Interviewer: A loop methionine sits amid the site on this target, a DUF2190 family protein from Alphaproteobacteria. What meets it?

The target: MARNIVHMPGDVITVTAPADRTAGQGVLVGTLFGVAMHDATNGSPLDILVNGVVDIAKAAGVAVTAGARVFWVPASNAVNTTATSQMNAGVAIQAAAPGDATVRIKLGAVTPSGT

The starting minibinder, 69 residues: SYNMFKRRIRRLLRLAQRKNREAKSKKEAKAYKFYANLLENLLMSVEEKGYVTEQHERFFEAMERLVNQ

The predicted pose of the binder on its target:
Amino acid sequence: MARNIVHMPGDVITVTAPADRTAGQGVLVGTLFGVAMHDATNGSPLDILVNGVVDIAKAAGVAVTAGARVFWVPASNAVNTTATSQMNAGVAIQAAAPGDATVRIKLGAVTPSGT
Amino acid sequence: SYNMFKRRIRRLLRLAQRKNREAKSKKEAKAYKFYANLLENLLMSVEEKGYVTEQHERFFEAMERLVNQ
């Protein structure tokens, strides 16, 4: 139903960076997915955005329709539309062409449990 | 105030957009484009709410530090 919150920047939580990250990259900690707010080296504190709307890197050659689920692929540092064992990053709120470098998504429904 | 806070967001957004245009590396450009997008979303959230919340203020302060670094 069209009651999705589309405007509020989401909660920002601090995690231990699981790898070197740069601002705007996806961050996966177990089942928690967010987007790095700043650069961090592996093992250092990193603030991540865990809900709200972001532009995120998209796999090359993949078309995304509005409303499609997108999945974070750590090996490529991008989302795609393949629903494998990859973590659900969120839902595209706009279509993205195969040649687009990014896609605009609503971050997934998983609420952080207090980190 | 509500109108003052929106002006502060817009000013920071313009700064992030300028730093994106002037960026010397792809990494820097991506960072400032990301920050500009978040500030646009913050502005829309404030406008939808009709008033400024504590969460809005905390997020803005974090963005202010990141954009001005």

Designer: That is target Met37, contacted by the binder's Phe34, Tyr35 and Leu38 on helix 2, and Phe59 and Leu66 on helix 3. Every structure and change in binding here is computed, not measured.

Interviewer: What does the binder swap Met44Glu do, on helix 2?

Designer: It scores level with the starting design, which remains the baseline. Methionine only grazes target His7 and glutamate only grazes target Val6, so little seems at stake.

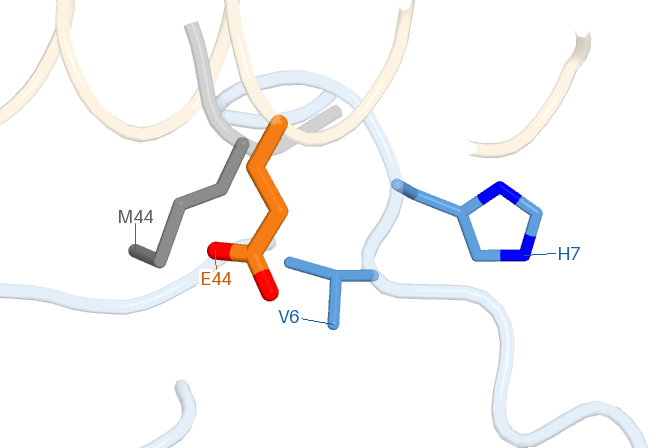
Met44Glu near target Val6 and His7, with the old side chain gray, the new one orange and target residues blue. Each close-up shows one of several predicted models, with close polar atoms joined by dashes; some don't hold up in repeat predictions, and the text doesn't count them.

Interviewer: And Tyr35Arg?

Designer: It is predicted to destabilize the complex greatly. Tyrosine rests against target Ala23 and hydrogen-bonds to the backbone of target Met37. Arginine yields no reliable placement, perhaps because a flexible, charged chain cannot replace that ring.

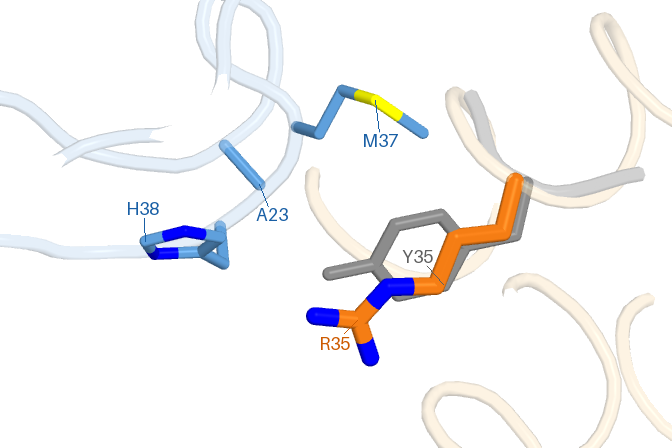
Tyr35Arg with target Ala23, Met37 and His38.

Interviewer: What about Asn37Asp?

Designer: The predicted effect is negative. Asparagine brushes target Asp55 and Arg104, while aspartate puts a negative charge beside that Asp55, probably causing repulsion. The binder's Gln55 and His56 also leave target Met8.

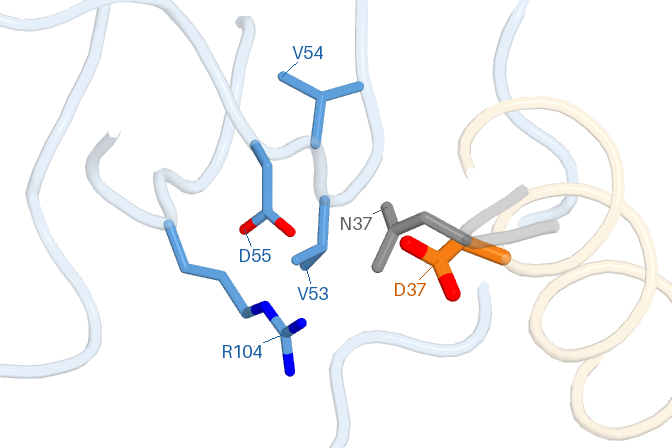
Asn37Asp with target Asp55 and Arg104.

Interviewer: Suppose Lys30Gln, Asn37Arg and Ser45Glu come together.

Designer: That design scores above the baseline and replaces it. Gln30 hydrogen-bonds to target Gly24's backbone, where lysine had no steady contact. Arg37 lies against target Val53 and Val54 and forms a salt bridge with target Asp55, despite the like-charged Arg104 nearby. Glu45 adds target His7 to serine's contact with Met8. This design alone cannot apportion the credit.

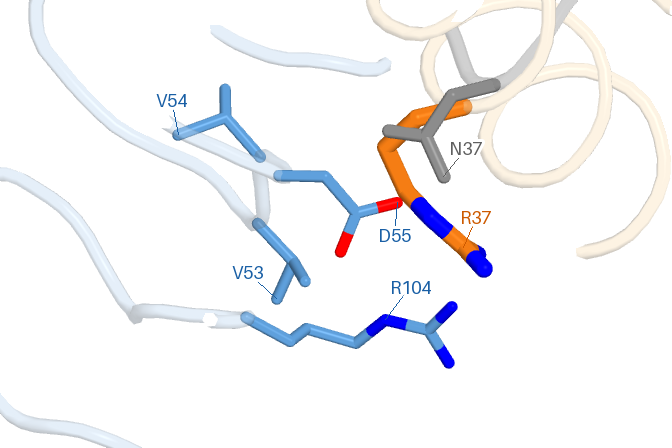
Asn37Arg with target Val53, Val54, Asp55 and Arg104.

Interviewer: How does Phe34Asp fare?

Designer: It scores far below the baseline, with no dependable pose. Phenylalanine covers target Gly24, Val35, Met37, Leu49 and Val54, a greasy patch where burying a charge is likely costly.

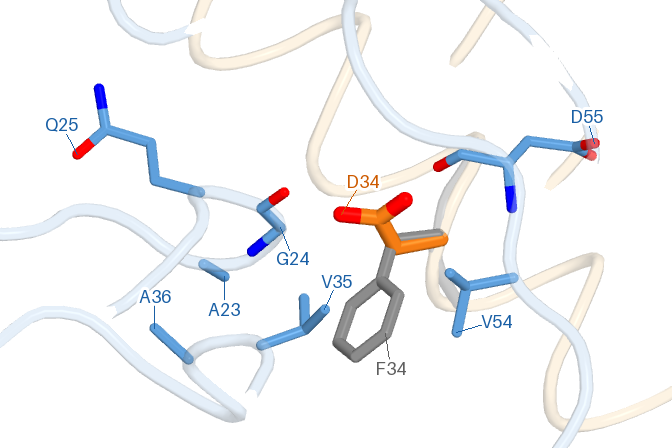
Phe34Asp, laid onto the earlier pose, with target Gly24, Val35 and Val54.

Interviewer: And Asn41Glu?

Designer: The predicted effect is strongly negative. Asparagine touches target Pro9 and hydrogen-bonds to target Val53's backbone. Glutamate merely skims target His7, and the binder shifts, suggesting that the bond helps position it.

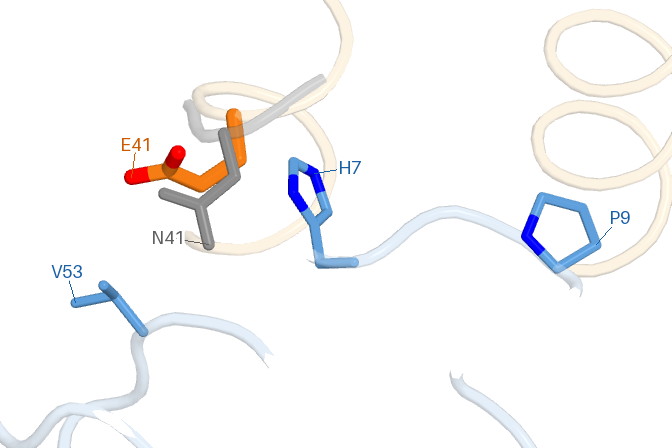
Asn41Glu with target His7, Pro9 and Val53.

Interviewer: What happens with Glu45Ser?

Designer: This reversal is predicted to destabilize the complex sharply, so Glu45 matters in this baseline. Serine keeps target Met8 but loses His7, and binder contacts with target Gly24 and Asp55 fall away. The longer side chain may steady the arrangement, though these contacts hardly explain so large a drop.

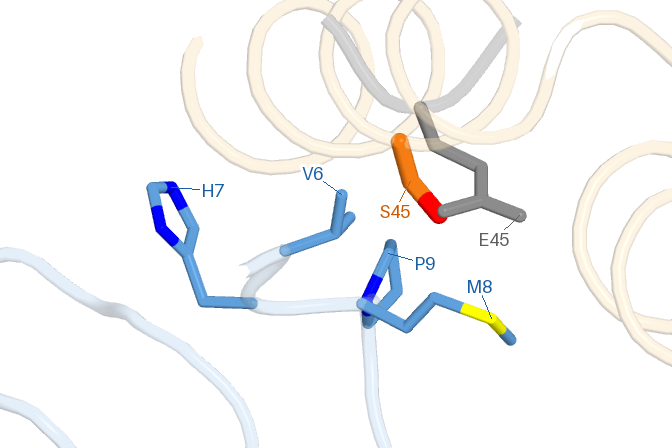
Glu45Ser with target His7 and Met8.

Interviewer: Take Lys27Leu, Ala31Thr and Glu48Leu together.

Designer: The design scores far below the baseline and finds no trustworthy pose. Beforehand, Lys27 grazes the target around Thr22, Ala31 sits against target Ala23, and Glu48 has no steady partner. No single swap can be blamed.

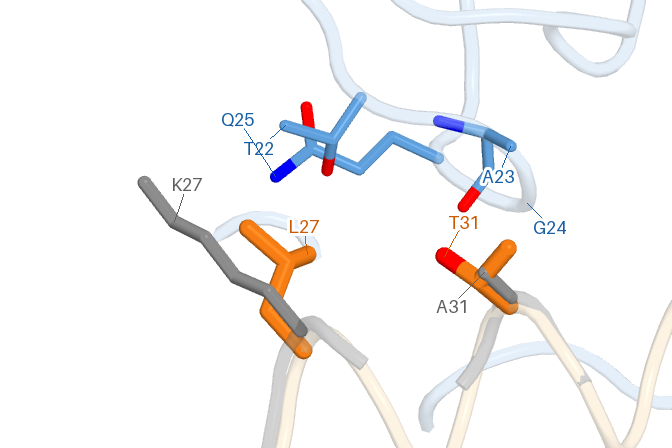
Lys27Leu and Ala31Thr, laid onto the earlier pose, with target Thr22, Ala23 and Gln25.

Interviewer: What about Ala31Lys?

Designer: It is predicted to stabilize the complex, and becomes the baseline. Lysine keeps alanine's contact with target Ala23 and reaches target Asp39, adding a salt bridge that plausibly explains the gain.

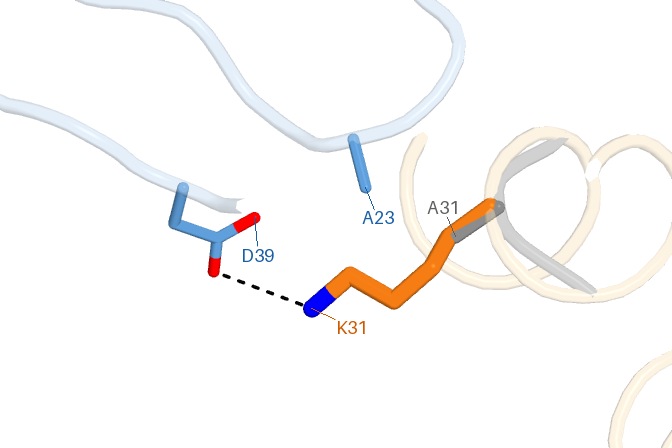
Ala31Lys with target Ala23 and Asp39.

Interviewer: And Asn41Asp?

Designer: It scores far below the baseline. Aspartate matches asparagine's size, yet the bond to target Val53's backbone disappears and the pose moves. Like glutamate, it lacks the amide's hydrogen-bond donor, which may be what this spot needs.

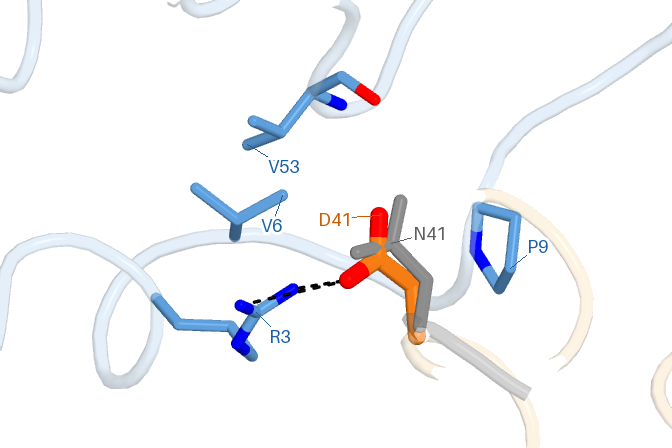
Asn41Asp with target Pro9 and Val53.

Interviewer: How does Arg37Trp do?

Designer: The predicted effect is heavily negative, and the binder's placement becomes uncertain. Tryptophan cannot make arginine's salt bridge to target Asp55, and its rigid bulk may fit poorly against target Val53 and Val54.

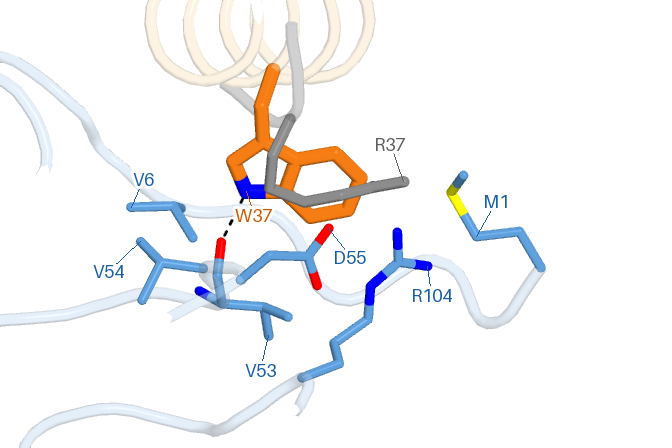
Arg37Trp with target Val53, Val54, Asp55 and Arg104.

Interviewer: And Phe34Leu?

Designer: It is predicted to destabilize the complex severely. Of the patch that phenylalanine covers, leucine reaches only target Val35. Being hydrophobic is apparently not enough without the broad ring.

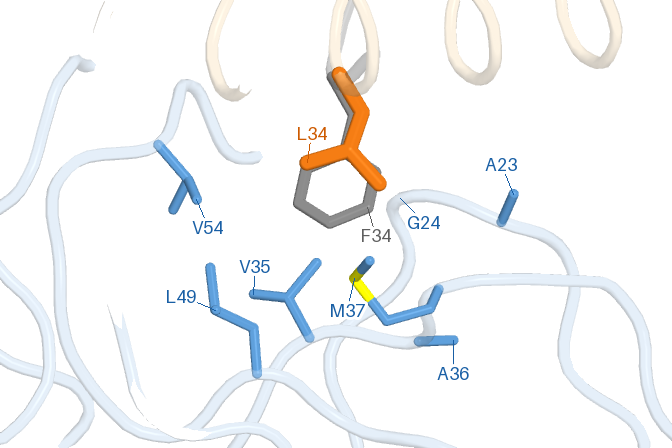
Phe34Leu with target Gly24, Val35, Met37, Leu49 and Val54.

Interviewer: What does Arg37Gln give?

Designer: A design that scores below the baseline. Glutamine still touches target Val54, but trades the salt bridge with target Asp55 for a hydrogen bond to its backbone. Together with aspartate and tryptophan, this points to a preference for positive charge.

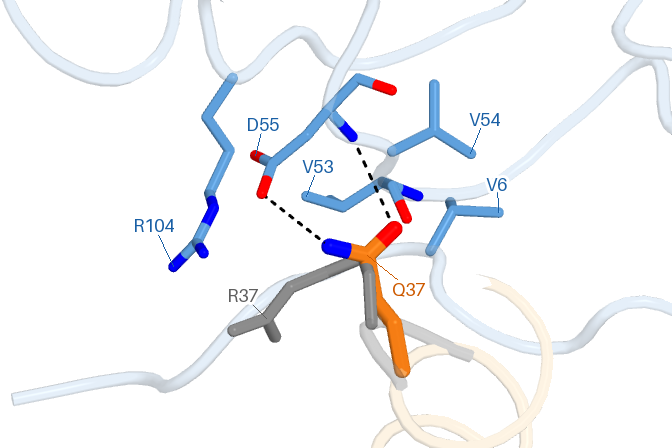
Arg37Gln with target Val54, Asp55 and Arg104.

Interviewer: What about Ala62Tyr, on helix 3?

Designer: The predicted effect is positive, making this the baseline. Alanine has no steady target contact, whereas tyrosine lies against target Val12, Met37 and Asp47 and hydrogen-bonds to that aspartate. The added surface seems to outweigh losses elsewhere, including binder Lys31's bridge to target Asp39.

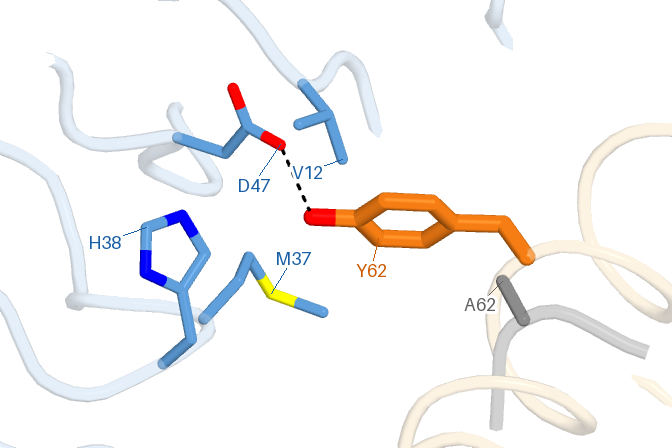
Ala62Tyr with target Val12, Met37 and Asp47.

Interviewer: And Tyr62Arg?

Designer: It scores below the baseline. Arginine keeps target Val12 and forms a salt bridge with target Asp47, but loses target Met37. Here a charge pair appears to be worth less than the ring's packing and hydrogen bond.

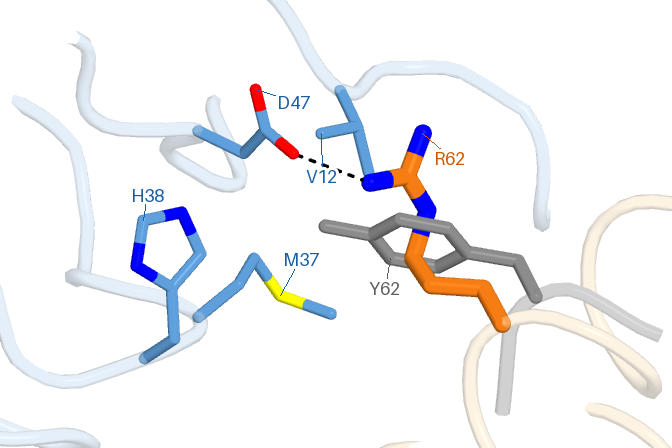
Tyr62Arg with target Val12, Met37 and Asp47.

Interviewer: Suppose Lys27Leu, Phe34Glu and Leu38Gly are combined.

Designer: They are predicted to destabilize the complex greatly, leaving no credible pose. The swaps remove Lys27, now bridging to target Asp39, the Phe34 ring, and Leu38, which contacts target Met37 and Leu49. Losing the ring fits the earlier results, but its share is not isolated.

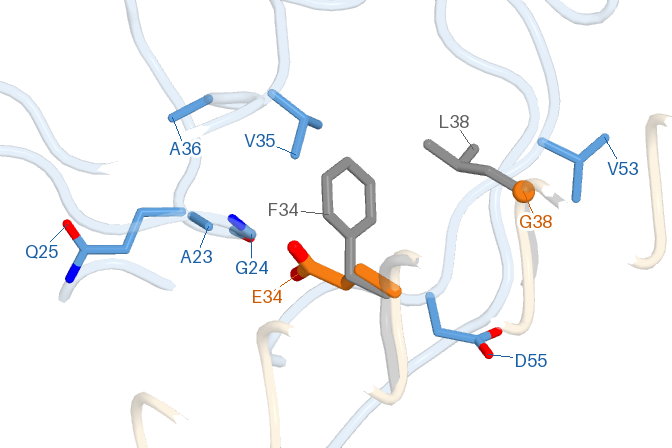
Phe34Glu and Leu38Gly, laid onto the earlier pose, with target Gly24, Val35 and Val53.

Interviewer: And Leu38Tyr with Arg58Val and Phe59Val?

Designer: The predicted effect is about neutral, so the baseline stays. Tyr38 keeps leucine's contacts, adds target Pro9 and hydrogen-bonds to target Met8's backbone. Val59 touches target His7 and Met8, where phenylalanine touched Met8 and Pro9. Val58 loses arginine's faint contact with target Ile5. Gains and losses may cancel.

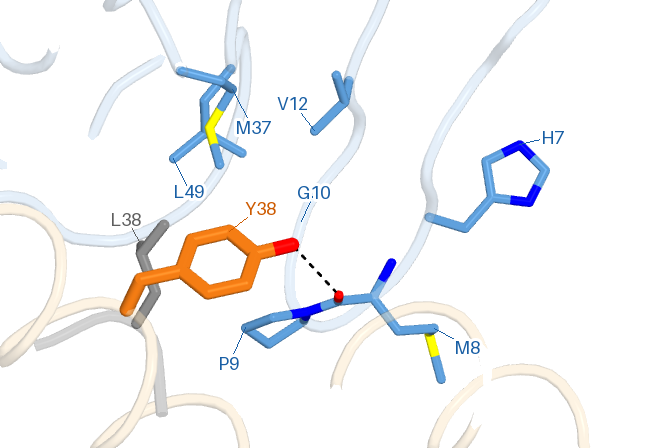
Leu38Tyr with target Met8, Pro9, Met37 and Leu49.

Interviewer: What about Arg37Asn, Glu45Ser and Tyr62Val together?

Designer: That design scores far below the baseline. Asn37 offers target Asp55 a hydrogen bond in place of the salt bridge, Ser45 only skims target Met8 and its neighbours, and Val62 loses tyrosine's contacts apart from a brush with target Met37. All three may contribute.

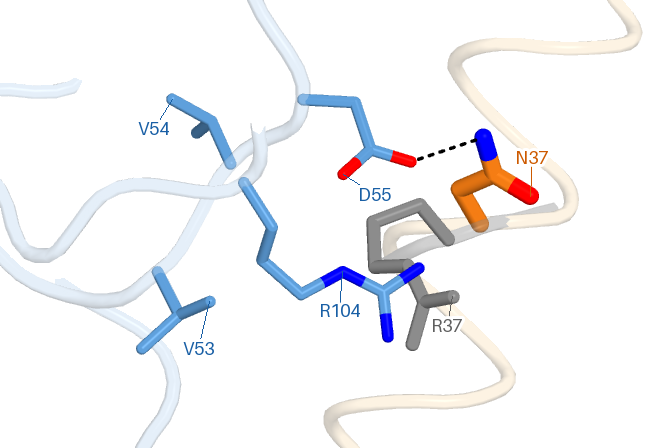
Arg37Asn with target Asp55 and Arg104.

Interviewer: Which design comes out best overall?

Designer: The one carrying Lys30Gln, Ala31Lys, Asn37Arg, Ser45Glu and Ala62Tyr. It scores far above the start, with a confidently predicted interface.

Its sequence: SYNMFKRRIRRLLRLAQRKNREAKSKKEAQKYKFYARLLENLLMEVEEKGYVTEQHERFFEYMERLVNQ

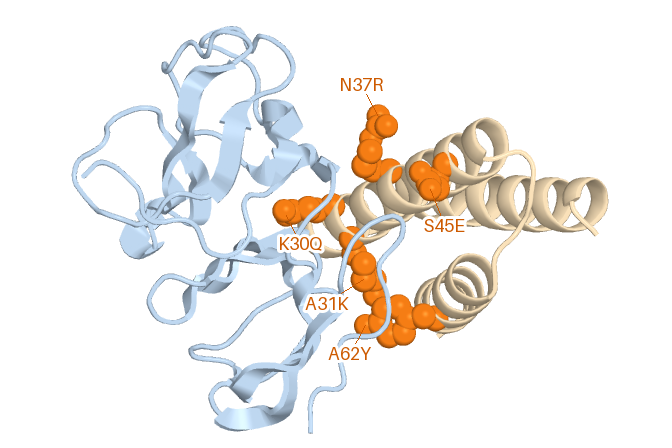
The final complex, with the target pale blue, the binder pale orange and side chains that differ from the start as orange spheres.

Interviewer: So what does this target want from a binder?

Designer: The predictions favor aromatic rings around target Met37: the binder's Phe34 on the hydrophobic patch, Tyr35 bonding to the backbone, and Tyr62 reaching target Val12 and Asp47. They favor the binder's Asn41 amide against target Val53's backbone, Arg37 opposite target Asp55, and Glu45 beside target Met8. Lysine is favored at binder position 31, near target Asp39, although Lys27 makes that bridge in the final model.

Binder position 44 tolerates glutamate, and positions 38, 58 and 59 tolerate the one joint change that leaves Tyr38 in place of leucine. The predictions argue against acids at binder positions 34, 37 and 41, tryptophan at 37, and trading any of the three rings for a smaller or charged side chain.